# Side-chain replacements in a minibinder against an Amycolatopsis DUF4259 domain-containing protein

Target sequence: MTVPDREQVARTWTELISGAITRSAAHAWAVRWVEDEPERVTDPMTGSALLHLHGFDQACTADGLVGPGASTDWLHSEADIAAAFTHWQTATAEFDRNPAGYRAKARERALELLREERAGGGQSS

Starting binder, 65 residues: SKEIKKEIKRARKFLLKLKEALKEIYEKMPADDEEKREEAKKKIEAIKEDMDPFFEYLRELLSKA

In silico complex, binder last:
Amino acid sequence: MTVPDREQVARTWTELISGAITRSAAHAWAVRWVEDEPERVTDPMTGSALLHLHGFDQACTADGLVGPGASTDWLHSEADIAAAFTHWQTATAEFDRNPAGYRAKARERALELLREERAGGGQSS
Amino acid sequence: SKEIKKEIKRARKFLLKLKEALKEIYEKMPADDEEKREEAKKKIEAIKEDMDPFFEYLRELLSKA
Repeated sequence: MTVPDREQVARTWTELISGAITRSAAHAWAVRWVEDEPERVTDPMTGSALLHLHGFDQACTADGLVGPGASTDWLHSEADIAAAFTHWQTATAEFDRNPAGYRAKARERALELLREERAGGGQSS
Repeated sequence: SKEIKKEIKRARKFLLKLKEALKEIYEKMPADDEEKREEAKKKIEAIKEDMDPFFEYLRELLSKA
């Protein structure tokens, strides 16, 4: 099974917006690349899209809790899905202008989070 | 190197913590009114915002291993 690329994630997101695929189908497609084999997705913007597509199937379940939906009580509205796609397109254009800068910021954020975990909280600045 | 392999292990461990936090929201957070749904969405987005940099960091480390 081939690793998704940007064209595939953009197409999937567009199909979700149009109603050509279900939220459950988008989740099922994305789950391998978010939960099992995320390191194989080498383009960060493709990875970001998959992470979004993974979660649009969440709803209020019969128990009143967040969970995968079998109903129309979605956590994310159709407008939310469309807005997230627009934000992703904008972020992708920004990445393309400065990929090295994006990667440096991502590394810096990851290192910051690891330092905060090690310090045990209460960290200032 | 051994240092890169150790850092890969740390990054994977932290990603696992984020995945577990996300799973707890998906299994346990109340969503039975609009305020609770908005709270859940905010927490989910916060976790995803931290996961994206870790996926990239892990990919960078693995390219060096």

The binder engages the target mainly through its second helix. Binder Phe54 and Tyr57, joined by Phe14 from the first helix, lie against a target helix bearing Ala110, Leu111, Leu113 and Leu114. Acidic binder residues pair with nearby target Arg103, Arg107 and Arg109, while the binder's connecting loop meets target strands around Cys60 and Val66.

All structures and binding outcomes here are computed predictions, not experimental measurements.

## Phe14→Trp and Leu62→Met

With Phe14→Trp and Leu62→Met, the modelled interface deteriorates sharply relative to the starting design. Tryptophan retains packing against target Leu113, Leu114 and Glu117 and hydrogen-bonds to the Leu113 backbone; methionine, like leucine, touches target Glu39. Binder Lys64 now approaches target Arg107, so repulsion or the larger ring may be responsible.

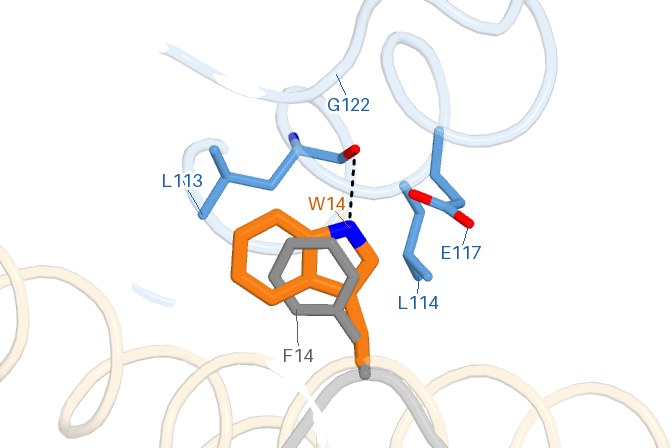
Phe14→Trp, with the old side chain gray, the new one orange, and target residues including Leu113, Leu114 and Glu117 blue. In every panel, a dashed line is a polar contact in that particular model; the text follows the consensus of the predictions, so the two can differ.

## Ala31→Trp and Asp52→Asn

The modelled interface deteriorates when the starting design takes Ala31→Trp and Asp52→Asn. In the loop, tryptophan reaches target Thr61 and Ala62 but gives up alanine's backbone hydrogen bond to Gly64. Asparagine still touches target Ser48 without hydrogen-bonding to it. Either lost bond could matter.

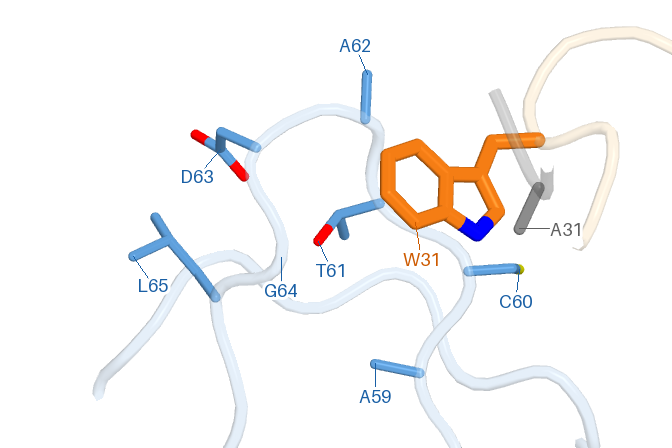
Ala31→Trp beside the target segment from Ala59 to Leu65.

## Lys43→Arg and Pro53→Ala

Lys43→Arg and Pro53→Ala improve the modelled interface, and this mutant becomes the running best. Neither residue at binder position 43 holds a lasting target contact, and alanine covers target Ala106 and Arg109 as proline does. Binder Glu45 gains a hydrogen bond to target His52. Proline lacks the amide hydrogen that helices use, so its removal plausibly steadies the second helix, although neither replacement is tested alone.

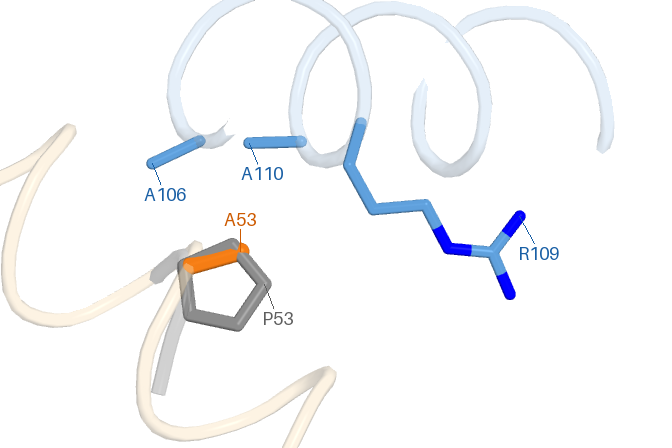
Pro53→Ala with target Ala106, Arg109 and Ala110.

## Lys48→Tyr and Phe54→Tyr

Adding Lys48→Tyr and Phe54→Tyr to the running best makes the modelled interface deteriorate. Both tyrosines keep the earlier packing and hydrogen-bond to the target backbone, Tyr48 at Leu51 and Tyr54 at Ala110 and Leu114. However, binder Phe14 loses target Leu114. A hydroxyl in this nonpolar cluster may cost more in crowding and desolvation than its bonds repay.

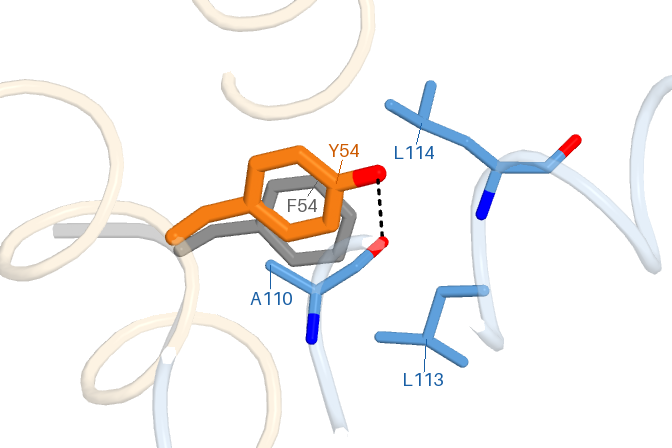
Phe54→Tyr against target Ala110, Leu113 and Leu114.

## Ala31→Gly and Asp50→Lys

In the mutant carrying Ala31→Gly and Asp50→Lys, the modelled interface deteriorates. The flexible glycine loses packing on target Cys60 and the backbone bond to Gly64. On the second helix, lysine turns a salt bridge with target Arg109 into a meeting of positive charges. Both changes are plausible liabilities.

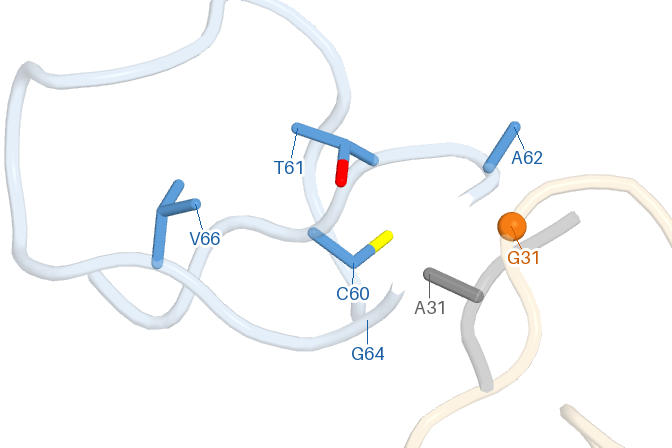
Ala31→Gly near target Cys60, Thr61, Ala62 and Gly64.

## Phe14→Ser and Lys28→Gly

Phe14→Ser with Lys28→Gly brings a large deterioration of the modelled interface. Serine hydrogen-bonds to target Glu117 but cannot cover Leu113 and Leu114, and the binder shifts. Binder position 28 only grazes target Leu65 in either form. Lost hydrophobic packing is a likely cause, though glycine may also loosen the first helix's end.

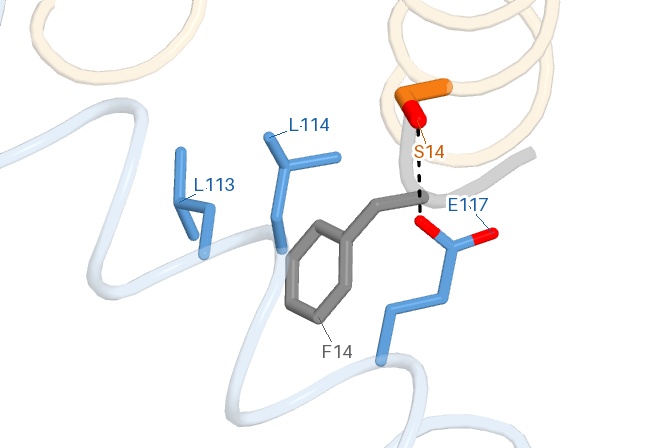
Phe14→Ser facing target Leu113, Leu114 and Glu117.

## Glu27→Met and Asp52→Asn

After Glu27→Met and Asp52→Asn, the modelled interface deteriorates. Binder position 27 remains marginal, near target Leu65. Asparagine exchanges the hydrogen bond to target Ser48 for bonds to Tyr102 and the Pro44 backbone. Both Asn52 mutants lose the Ser48 bond and fare worse, suggesting a preference for aspartate, although each carries another replacement.

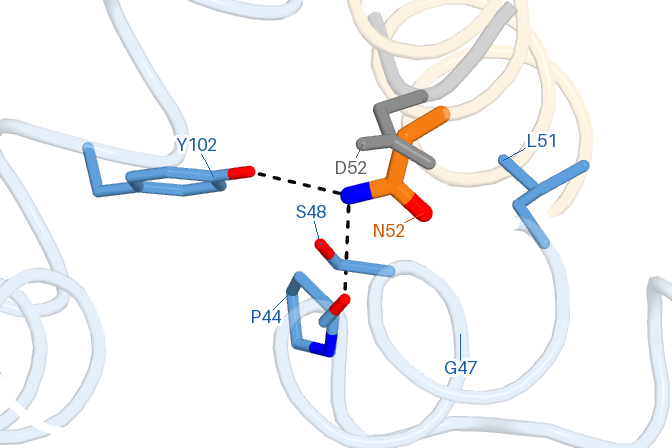
Asp52→Asn among target Pro44, Ser48 and Tyr102.

## Lys28→Leu and Lys41→Ala

The modelled interface deteriorates with Lys28→Leu and Lys41→Ala. Leucine, like lysine, merely brushes target Leu65. On the second helix, alanine keeps contact with target Leu75 but loses His76 and the salt bridge to Asp80, which suggests that a long, positive side chain is useful here.

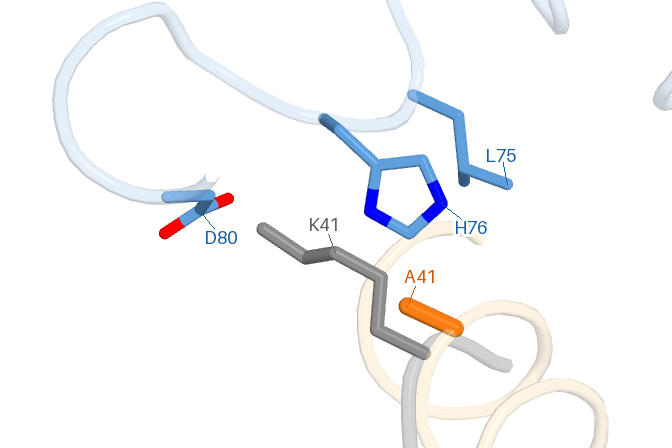
Lys41→Ala with target Leu75, His76 and Asp80.

## Tyr26→Thr and Glu56→Lys

Together, Tyr26→Thr and Glu56→Lys cause the modelled interface to deteriorate severely. Tyrosine's contacts from the first helix to target Gln58 and Val66 disappear, as do glutamate's packing on target Ala106 and salt bridge to Arg103. The binder moves, and neither new residue engages steadily. The missing ring and the charge reversal may both contribute.

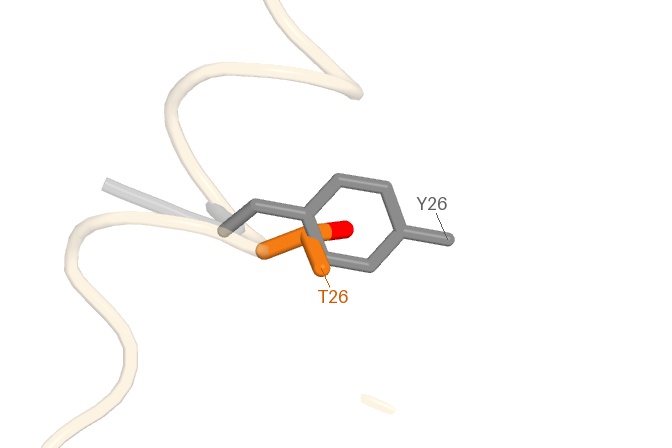
Tyr26→Thr, with the old binder overlaid on the new pose and no target residue near enough to draw.

## Ala46→Asp and Asp50→Lys

The mutant with Ala46→Asp and Asp50→Lys shows a marked deterioration of the modelled interface. Binder position 46 has no persistent partner before or after. Lysine finds a salt bridge to target Glu117 but forfeits the one to Arg109. Since both Lys50 mutants fare poorly, the original pairing seems preferable; aspartate at 46 may also weaken the helix.

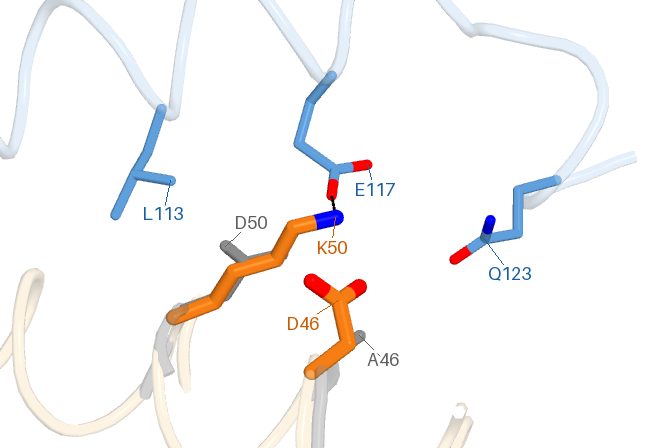
Asp50→Lys and Ala46→Asp near target Leu113, Glu117 and Gln123, with the old binder overlaid on the new pose.

## Glu56→Phe and Arg59→Glu

With Glu56→Phe and Arg59→Glu, the modelled interface improves, and both join Arg43 and Ala53 in the running best. Phenylalanine surrenders the salt bridge to target Arg103 but nestles among Pro44, Met45, Phe95, Tyr102 and Ala106. Binder Glu59 takes over that bridge, dropping arginine's hydrogen bond to the target Val41 backbone. Binder Phe55 also moves from target Pro38 onto Pro44, Gly47 and Ser48. The replacements appear complementary, filling a hydrophobic pocket while keeping the charge paired.

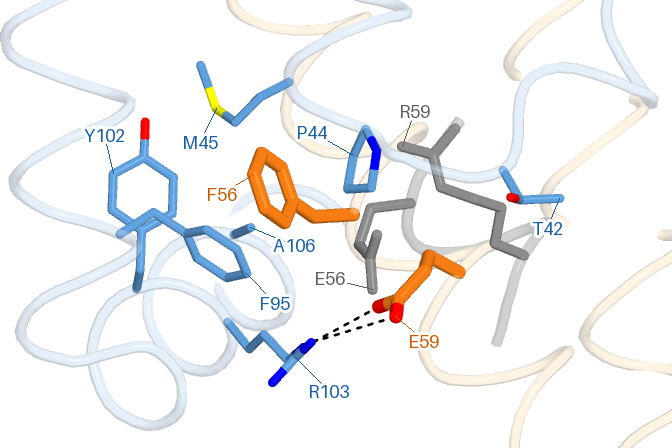
Glu56→Phe and Arg59→Glu among target Pro44, Met45, Phe95, Tyr102 and Arg103.

## Glu7→Met and Arg37→Gln

Glu7→Met and Arg37→Gln leave the modelled interface essentially unchanged and are not retained. Binder position 7 only skims target Leu111 and Leu114 either way. Glutamine trades a salt bridge with target Asp73 for packing on Cys60 and Leu75, apparently an even exchange.

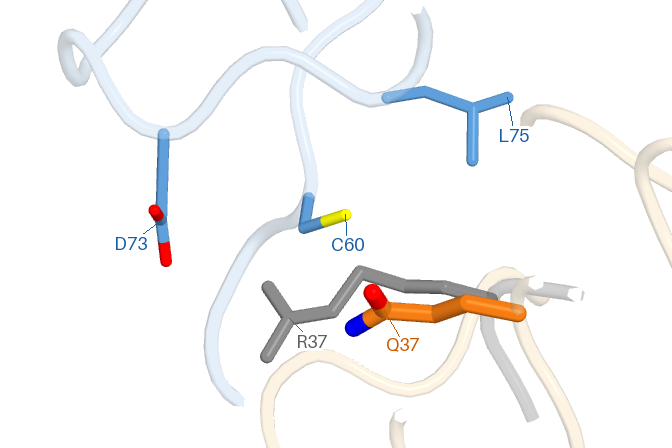
Arg37→Gln beside target Cys60, Asp73 and Leu75.

## Met29→Leu and Ala31→Lys

The modelled interface holds about level with Met29→Leu and Ala31→Lys, so the running best stands. Leucine settles on target Cys60 and Leu75, whereas methionine makes only glancing contacts; lysine largely relinquishes alanine's hold on Cys60. One loop position may compensate for the other.

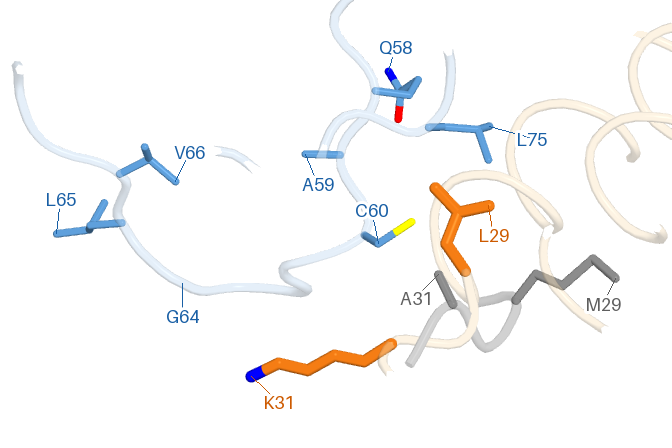
Met29→Leu and Ala31→Lys near target Cys60, Val66 and Leu75.

## Ala31→Lys and Phe54→Tyr

When Ala31→Lys accompanies Phe54→Tyr, the modelled interface deteriorates drastically. The binder cannot be placed reliably, so contacts offer no explanation. Both Tyr54 mutants do badly, casting suspicion on a hydroxyl where phenylalanine meets the target's leucines, but binder Lys31 also lacks the possible support of Leu29 here.

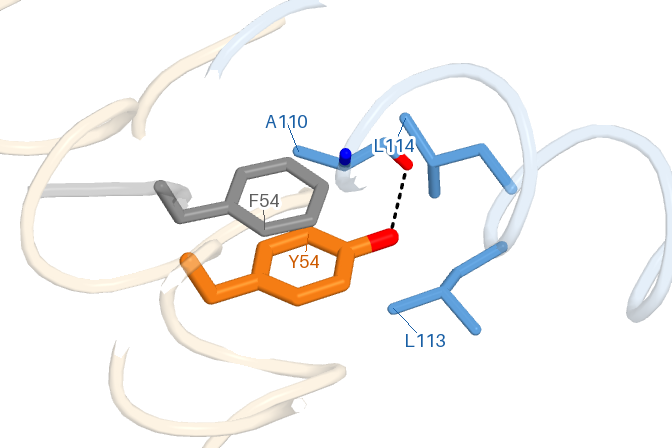
Phe54→Tyr with target Ala110, Leu113 and Leu114.

## Lys41→Arg and Arg43→Ser

Lys41→Arg and Arg43→Ser make little difference to the modelled interface and are not carried forward. Arginine at 41 loses the bridge to target Asp80 but gains packing on His76 and a hydrogen bond to the Leu75 backbone, compensation that alanine does not provide. Serine removes only fleeting contacts with target Ser124 and Ser125.

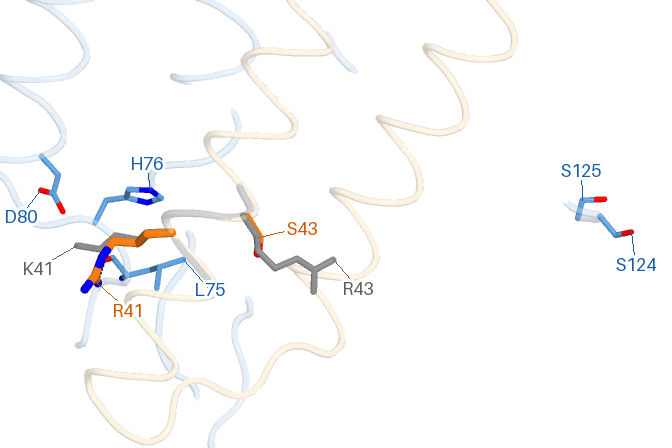
Lys41→Arg and Arg43→Ser with target Leu75, His76, Asp80, Ser124 and Ser125.

## Lys19→Phe and Leu62→Lys

Following Lys19→Phe and Leu62→Lys, the modelled interface stays much the same, and the running best is kept. Phenylalanine replaces a hydrogen bond to the target Val34 backbone with packing on Val34, Glu35 and His54, seemingly of similar worth. Binder position 62 remains peripheral, its lysine just reaching target Glu39.

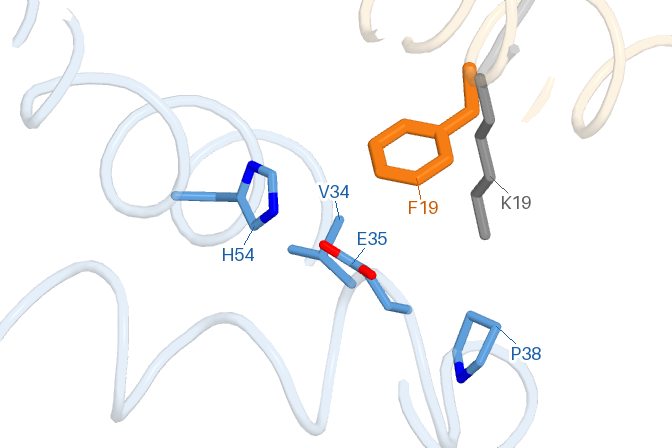
Lys19→Phe against target Val34, Glu35, Pro38 and His54.

## The design with Lys43→Arg, Pro53→Ala, Glu56→Phe and Arg59→Glu

The best design overall carries these four replacements. Its interface is confidently predicted and greatly improved over the starting model.

Final sequence: SKEIKKEIKRARKFLLKLKEALKEIYEKMPADDEEKREEAKKRIEAIKEDMDAFFFYLEELLSKA

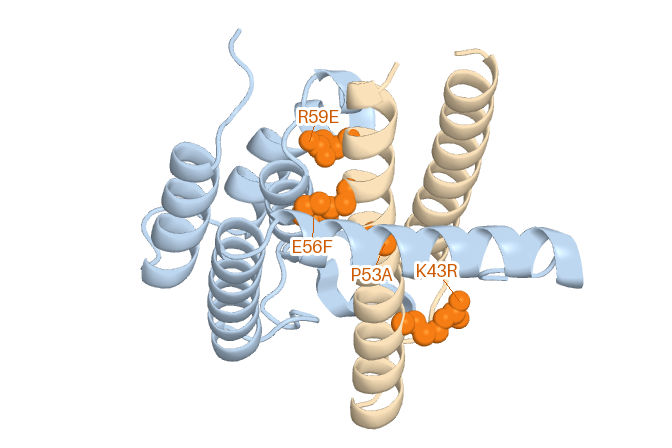
The final complex, with the target pale blue, the binder pale orange and the replaced side chains as orange spheres.

The predictions favor an aromatic core: binder Phe14, Phe54 and Tyr57 along the target's leucine-rich helix, Phe55 near target Gly47 and Leu51, and Phe56 in the pocket formed by target Met45, Phe95 and Tyr102. Around it, they favor acidic residues at binder positions 50, 59 and 60, facing target Arg109, Arg103 and Arg107 respectively. Further support appears to come from binder Asp52 bonded to target Ser48, a helix-compatible alanine at 53, lysine or arginine at 41, tyrosine at 26, and loop packing on target Cys60. Binder positions 7, 19, 37, 43 and 62 seem more tolerant.

Because every mutant pairs two replacements, individual preferences remain inferences. With that limit, the predictions argue against serine or tryptophan at binder position 14, glycine or tryptophan at 31, shortened side chains at 26 or 41, a positive charge at 50, asparagine at 52 and a ring hydroxyl at 54.